Researcher: The target is a bacterial HNH nuclease domain-containing protein, possibly just one domain of it: MAHQVNRTLLNEPFDQLIVLYVWSKATIIPKHDQNEIRKDRCGAWIKFADYGNVNSEYGWEIDHEKPVAKGGTDDLKNLQPLHWRNNRGKGDNWPDWTCSYKSSK

The starting binder is this nanobody: QVQLVESGGGLVQAGGSLRLSCTASGRTSRIILMAWFRQAPGKEREFLATVDLDDGLTYYMDSVKGRFTISRDKGKNTVYLQMDSLKPEDTAVYYCTASLTGYAGKRYWGQGTQVTVSS

Structure prediction before any mutation:
Amino acid sequence: MAHQVNRTLLNEPFDQLIVLYVWSKATIIPKHDQNEIRKDRCGAWIKFADYGNVNSEYGWEIDHEKPVAKGGTDDLKNLQPLHWRNNRGKGDNWPDWTCSYKSSK
Amino acid sequence: QVQLVESGGGLVQAGGSLRLSCTASGRTSRIILMAWFRQAPGKEREFLATVDLDDGLTYYMDSVKGRFTISRDKGKNTVYLQMDSLKPEDTAVYYCTASLTGYAGKRYWGQGTQVTVSS
Repeated sequence: MAHQVNRTLLNEPFDQLIVLYVWSKATIIPKHDQNEIRKDRCGAWIKFADYGNVNSEYGWEIDHEKPVAKGGTDDLKNLQPLHWRNNRGKGDNWPDWTCSYKSSK
Repeated sequence: QVQLVESGGGLVQAGGSLRLSCTASGRTSRIILMAWFRQAPGKEREFLATVDLDDGLTYYMDSVKGRFTISRDKGKNTVYLQMDSLKPEDTAVYYCTASLTGYAGKRYWGQGTQVTVSS
């Protein structure tokens, strides 16, 4: 079975602690609650509560920076928070990829 | 399988400090994160802090940031929770947990240690 987005190497949901840890890598937005809202590396705003929610303007996922399809692993260093639109734009492109979306603010 | 044992709980006056310890044993080579939670009487278990055992990077809930410090002893699979400026509302059973890398991704919990903060 092909690897699914926002899943471990074994296509399982990420553990809650890993979700919290990966969230901590997202960029803090000044004067906003860092436990509720942050930015991905592309400047897209993401909400913690919207993890995995592709119907939200603020939905985000855990991305394997080096894609599983190219030999990437579940090492914490290889996991990053991305807005779901940026995750779709990245796909399996690595190491060269470009951001697809950032929030207007 | 992994076993987690918390220690260091006790009775302390408000404004005081305690240091909790948690040691993992068993098949510990896959542990990647260790974390502290607490559960006050009548409340749900609450996440407090987590630490990456390899590089020491930490994440805290805002409610304890600045008062509590999570740290680890690299290579001994031990984490600590230094709790300063304790308040009566910090009274709870404190639990240690771990996340493992690999296929199972299973979470392991300790039995907990009681912290009681008197006013």

How does it sit on the target?

Modeller: All structures and binding changes here are computed predictions, not lab measurements. Numbering runs sequentially along each chain, not by an antibody scheme.

The nanobody covers a largely hydrophobic helical face. The target's L17 is surrounded by binder residues L33 and A35 of CDR1, F37 and F47 of the framework, and S99 and R107 of CDR3. The binder's I32 and L33 also rest on target residues I18 and L76. In CDR2, D52 and L57 meet the target's Y21, while Y59 lies across target residues L20, W23 and S24 and hydrogen-bonds to N35. The target's D15 takes a hydrogen bond from S99 and a salt bridge from R107.

Researcher: Call that the parent sequence until a mutant beats it. What do D55T in CDR2 and R107D in CDR3 do?

Modeller: They bring a large predicted loss. Binder D55 only grazes the target's Y21, but R107 pairs with target D15 and leans on L17. An aspartate there would face a like charge, a plausible cause, though the swaps come together and the mutant has no reliable pose.

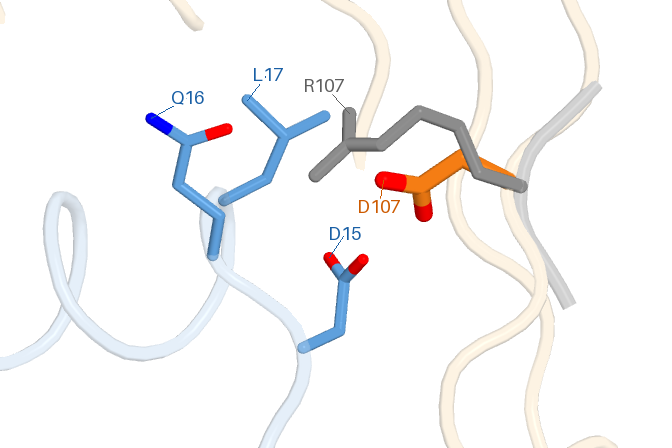
R107D near target D15, Q16 and L17, with the mutant laid onto the parent's pose, the old side chain gray, the new one orange and target residues blue. These views use one predicted model apiece and draw its polar contacts as dashes; the text goes by what most predictions agree on, which may be fewer bonds.

Researcher: What about L57T with Y59W, both in CDR2?

Modeller: That mutant is expected to be a weaker binder. Threonine offers the target's Y21 less hydrophobic surface, and tryptophan lacks the hydroxyl that probably bonds to target N35. Either could matter, but the new contacts are too uncertain to tell.

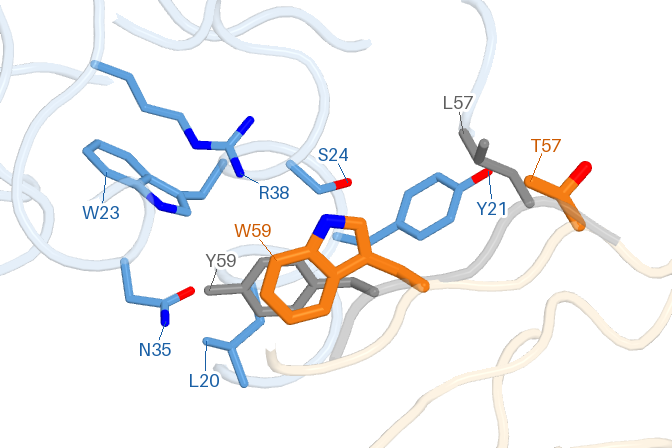
Y59W and L57T beside target L20, Y21, W23, S24 and N35.

Researcher: And L57I alone?

Modeller: It is predicted to be harmless, with no gain, so the parent sequence stays. Isoleucine rests against the target's Y21 as leucine does, which fits their similar size and hydrophobicity.

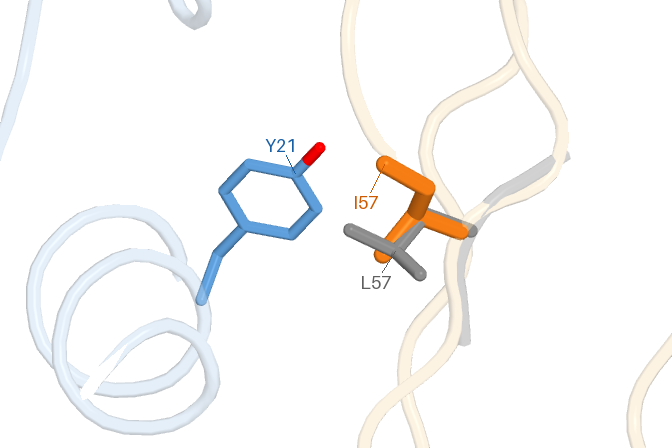
L57I beside target Y21.

Researcher: Suppose L33G in CDR1 comes with Y103F and R107Y in CDR3.

Modeller: These are predicted to impair binding severely, and no dependable pose emerges. Glycine removes a side chain that touches target L17, I18, Y21 and L76, and tyrosine at 107 cannot form the salt bridge to target D15. Binder Y103 only brushes the target's E12, so the other two swaps are likelier causes.

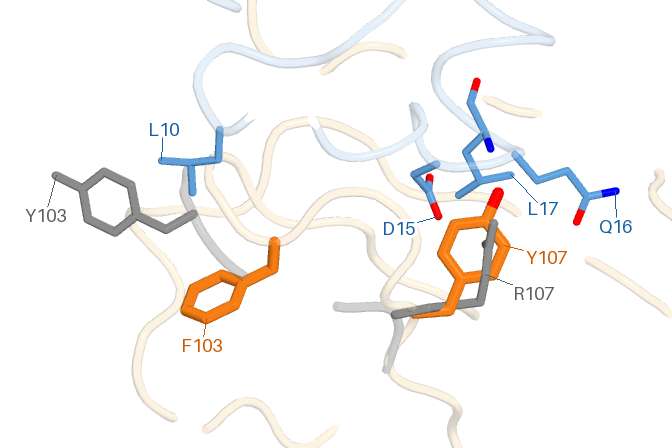
R107Y and Y103F near target L10, D15, Q16 and L17, with the mutant laid onto the parent's pose.

Researcher: How does L57K fare?

Modeller: It gives a large predicted gain and becomes the parent sequence. The contacts don't explain why: lysine only skims the target's Y21, where leucine sits snugly, and binder D62 loses a hydrogen bond to target N35. A flexible, charged side chain may suit this spot, but that is inference.

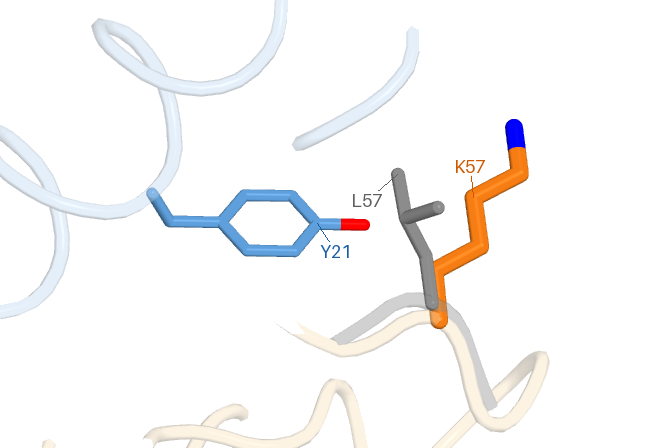
L57K beside target Y21.

Researcher: With K57 in place, what do D52E and D55E in CDR2 do?

Modeller: They are predicted to improve binding, and both are kept. At 52, the binder gives up a hydrogen bond to the target's Y21 but lies against both Y21 and L76. At 55, a faint contact moves from target Y21 to K77. Glutamate keeps the charge and adds reach, which may help, though neither swap can be credited alone.

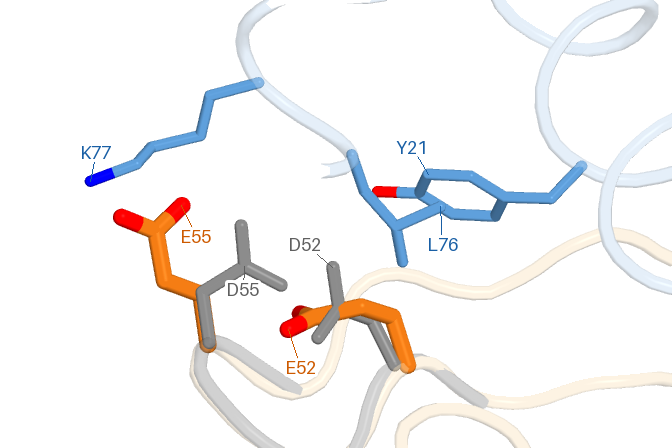
D52E and D55E with target Y21, L76 and K77.

Researcher: What happens with Y59S plus A98V and S99N in CDR3?

Modeller: That mutant is expected to be a much weaker binder. Binder Y59 covers target L20, W23 and S24 and hydrogen-bonds to W23 and N35, whereas serine hardly reaches S24. Asparagine at 99 loses the hydrogen bond to target D15, and position 98 stays marginal. The binder's Y60 and D62 also lose backbone bonds to target N35, and its I32 leaves target I18. The missing ring probably contributes.

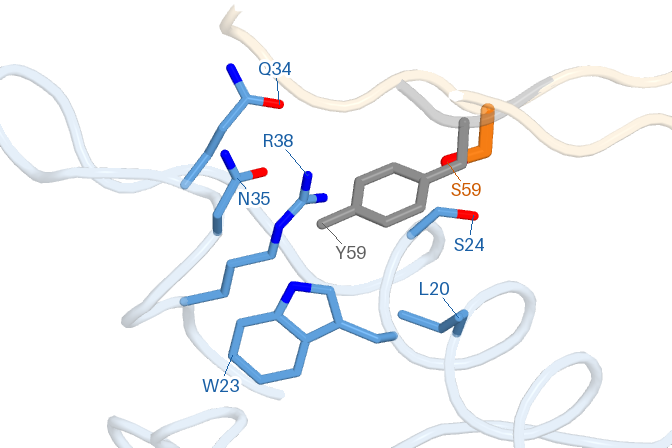
Y59S with target L20, W23, S24 and N35.

Researcher: And Y59K, with T97R and Y103T in CDR3?

Modeller: The set is predicted to destabilize the complex greatly, leaving no trustworthy pose. Lysine lacks the broad ring of Y59, and arginine puts bulk and charge where binder T97 meets the target's hydrophobic L17. Both look more costly than changing Y103, which scarcely touches target D15.

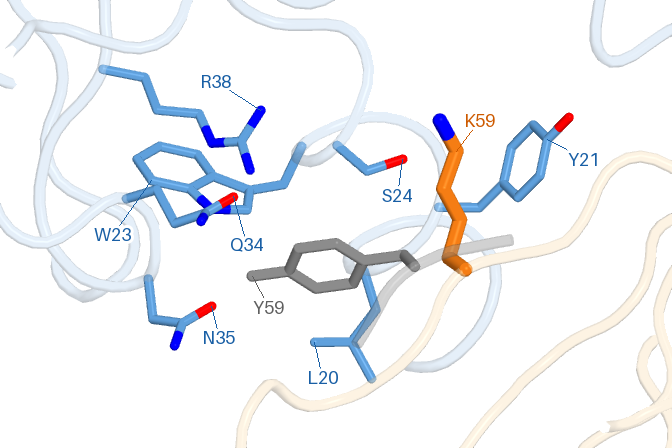
Y59K with target L20, Y21, W23, S24 and N35.

Researcher: What of E52D, S99A and Y103R together?

Modeller: They make a predicted loss. Aspartate at 52 regains the hydrogen bond to target Y21 but drops L76. Alanine at 99 touches target D15 and L17 without serine's hydrogen bond, and arginine at 103 only grazes target E12 and D15. The swaps' separate effects can't be untangled here.

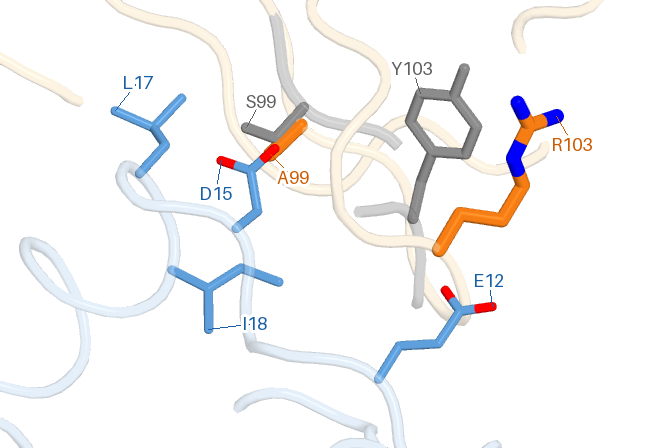
S99A and Y103R near target E12, D15, L17 and I18.

Researcher: How about E55Y with Y59N?

Modeller: This pair is predicted to be very harmful. Tyrosine at 55 finds no lasting partner, where glutamate brushes target K77. Asparagine at 59 keeps only target S24, and the backbone bonds from binder Y60 and D62 to target N35 vanish again. That suggests the Y59 ring helps hold the neighbouring backbone in place.

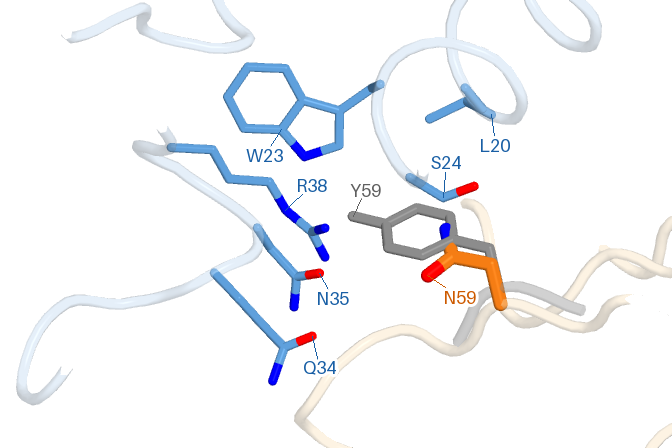
Y59N with target L20, W23, S24 and N35.

Researcher: What do A104G and G105T do in CDR3?

Modeller: Predicted binding is about unchanged, so neither is kept. Position 104 trades light contact with target E12 and P13 for light contact with L10 and E12. Threonine at 105 newly rests on target I18, without a net benefit for the pair.

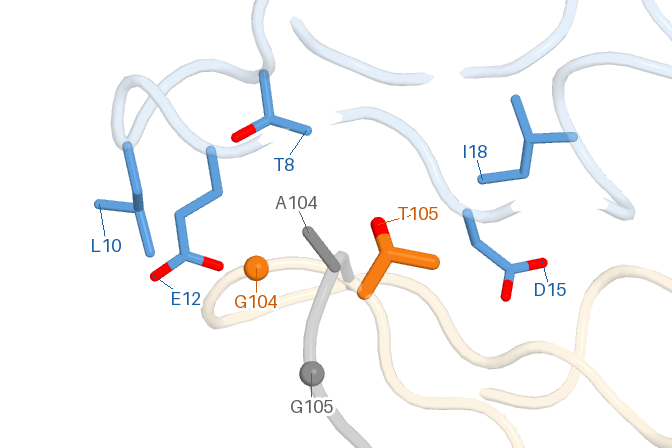
A104G and G105T near target L10, E12, D15 and I18, with the parent laid onto the mutant's pose.

Researcher: And A104G with S99A and L100T, all in that loop?

Modeller: They are predicted to stabilize the complex, and all three join the parent sequence. Alanine at 99 loses the hydrogen bond to target D15 but stays against L17. Position 100 has no lasting contact before or after, and G104 just brushes target L10. Binder R107 now also lies against D15, while binder F37 comes off L17. The loop may settle differently, but the contacts single out no swap.

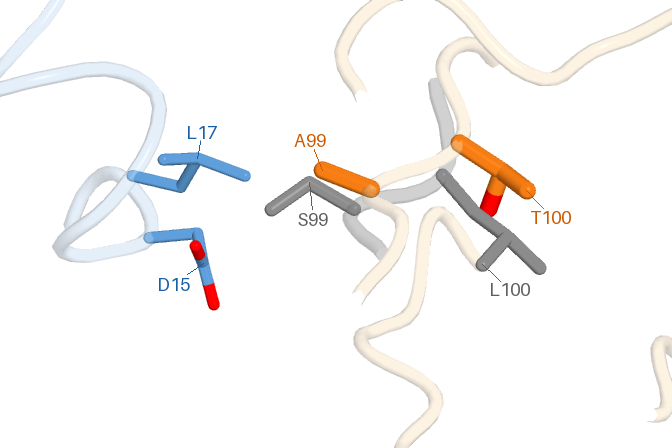
S99A and L100T near target D15 and L17.

Researcher: What about K106R, also in CDR3?

Modeller: It is predicted to be neutral and isn't kept. Neither side chain holds a contact with the target, and the charge is the same.

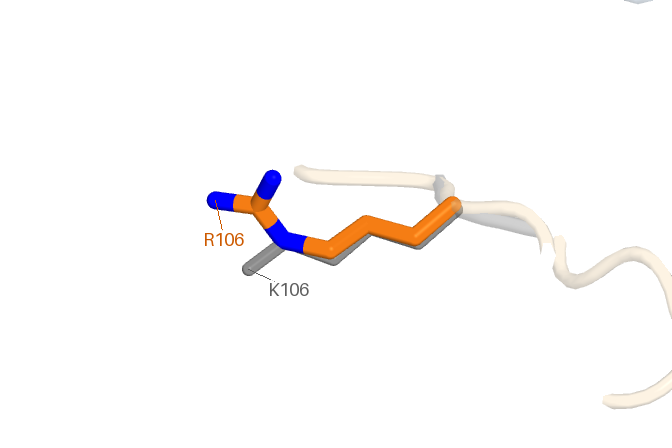
K106R, with no target residue near enough to draw.

Researcher: And D54E in CDR2?

Modeller: No real change in binding is expected, so D54 stays. Either acid forms a salt bridge with the target's K77, suggesting that length matters little here.

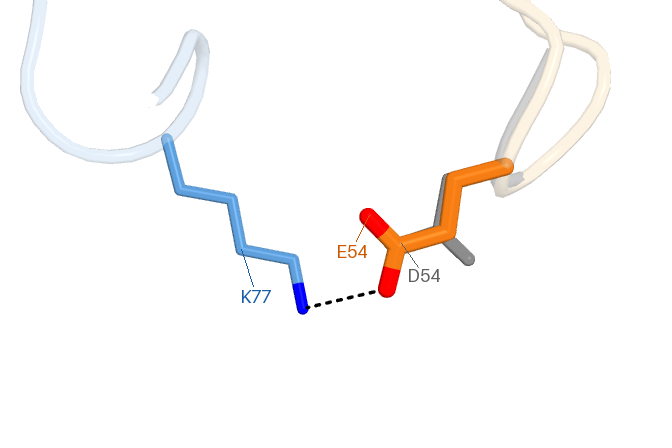
D54E beside target K77.

Researcher: How does T97V with R107M come out?

Modeller: It comes out as a large predicted loss, with no reliable placement on the target. Binder T97 now only skims target L17, and valine is similar in size. Methionine cannot replace arginine's salt bridge to target D15. That is the likelier cause, and it fits the aspartate and tyrosine mutants, though none changes R107 alone.

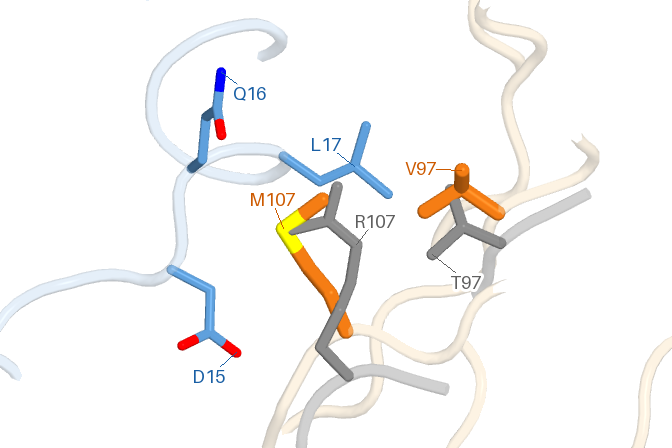
R107M and T97V near target D15, Q16 and L17.

Researcher: What follows from E55Q and K57F in CDR2?

Modeller: They are predicted to impair binding sharply. In the current parent sequence, E55 forms a salt bridge with target K77, and K57 lies against target Y21. Glutamine loses the bridge, phenylalanine sits on target W23 and S24 instead, and the pose shifts. Some contacts appear, such as binder F47 with target Q16, but binder L33 leaves target I18 and L76, and Y59 loses its bond to target W23. Either swap could drive the shift.

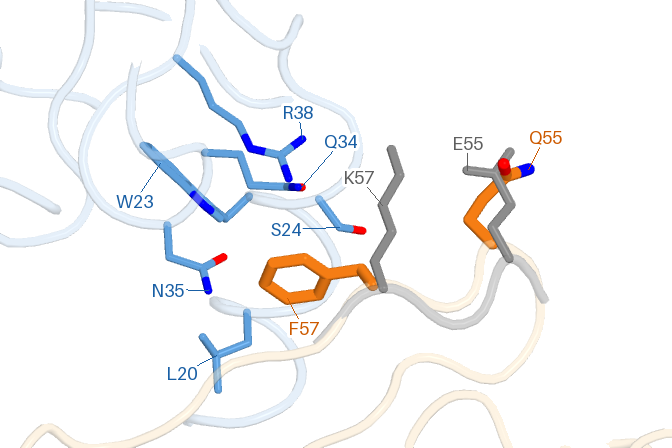
K57F and E55Q with target L20, W23, S24 and N35, the parent laid onto the mutant's pose.

Researcher: What does A99D do by itself?

Modeller: It is predicted to be very harmful, and the pose becomes uncertain. Alanine fits against the target's L17. Aspartate would bring a charge to that hydrophobic contact, close to the target's acidic D15, so charge burial and repulsion are both plausible causes.

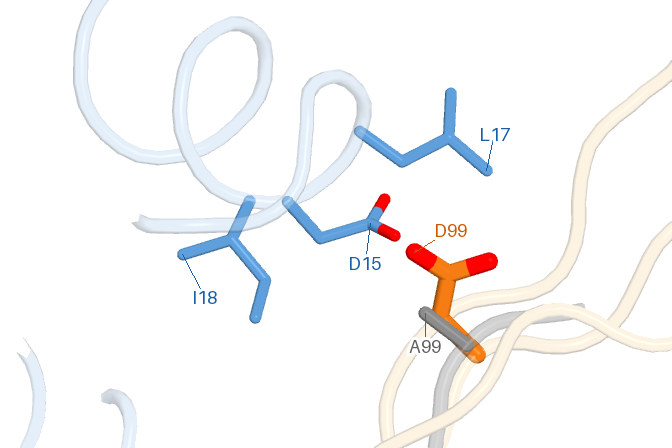
A99D near target D15, L17 and I18.

Researcher: And I32A in CDR1?

Modeller: That swap is predicted to be harmless but no better, so I32 stays. Alanine keeps contact with target L76 and loses I18, while binder R107 regains target L17. The larger side chain seems dispensable.

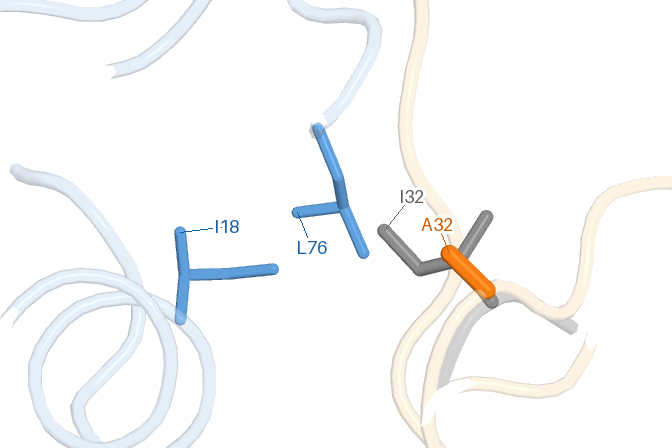
I32A beside target I18 and L76.

Researcher: Which design is best overall?

Modeller: The one carrying D52E, D55E, L57K, S99A, L100T and A104G. Its interface is confidently modelled, and it is expected to be a much stronger binder than the start: QVQLVESGGGLVQAGGSLRLSCTASGRTSRIILMAWFRQAPGKEREFLATVELDEGKTYYMDSVKGRFTISRDKGKNTVYLQMDSLKPEDTAVYYCTAATTGYGGKRYWGQGTQVTVSS

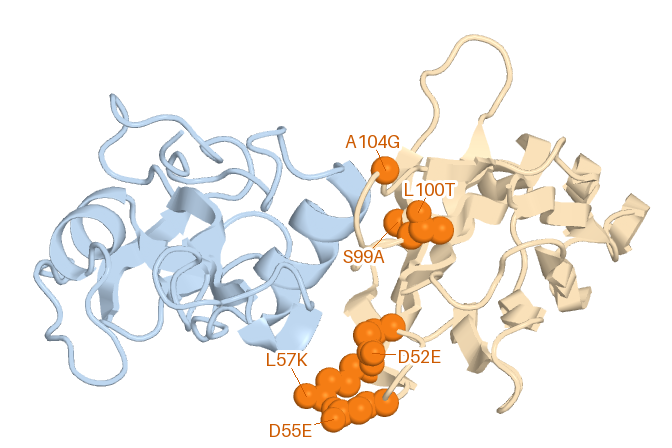
The final complex, with the target pale blue, the binder pale orange and side chains that differ from the start as orange spheres.

Researcher: So what does this target want from a binder?

Modeller: The predictions favor a hydrophobic centre with matched charges around it. Binder L33, A35 and a small, uncharged residue at 99 cover the target's L17, and F47 covers its L20. Tyrosine at 59 spans target L20, W23 and S24, with the nearby binder backbone bonding to target N35. Arginine at 107 pairs with target D15, and acids at 54 and 55 pair with target K77. Glutamate at 52 and lysine at 57 lie by target Y21, and that lysine is the only swap with a predicted gain on its own.

They argue against an acid at 99 and, less directly, against replacing Y59, removing the positive charge at 107 or the negative one at 55, or stripping L33, since those swaps always come with others. Binder positions 32 and 104 to 106 appear to tolerate modest changes.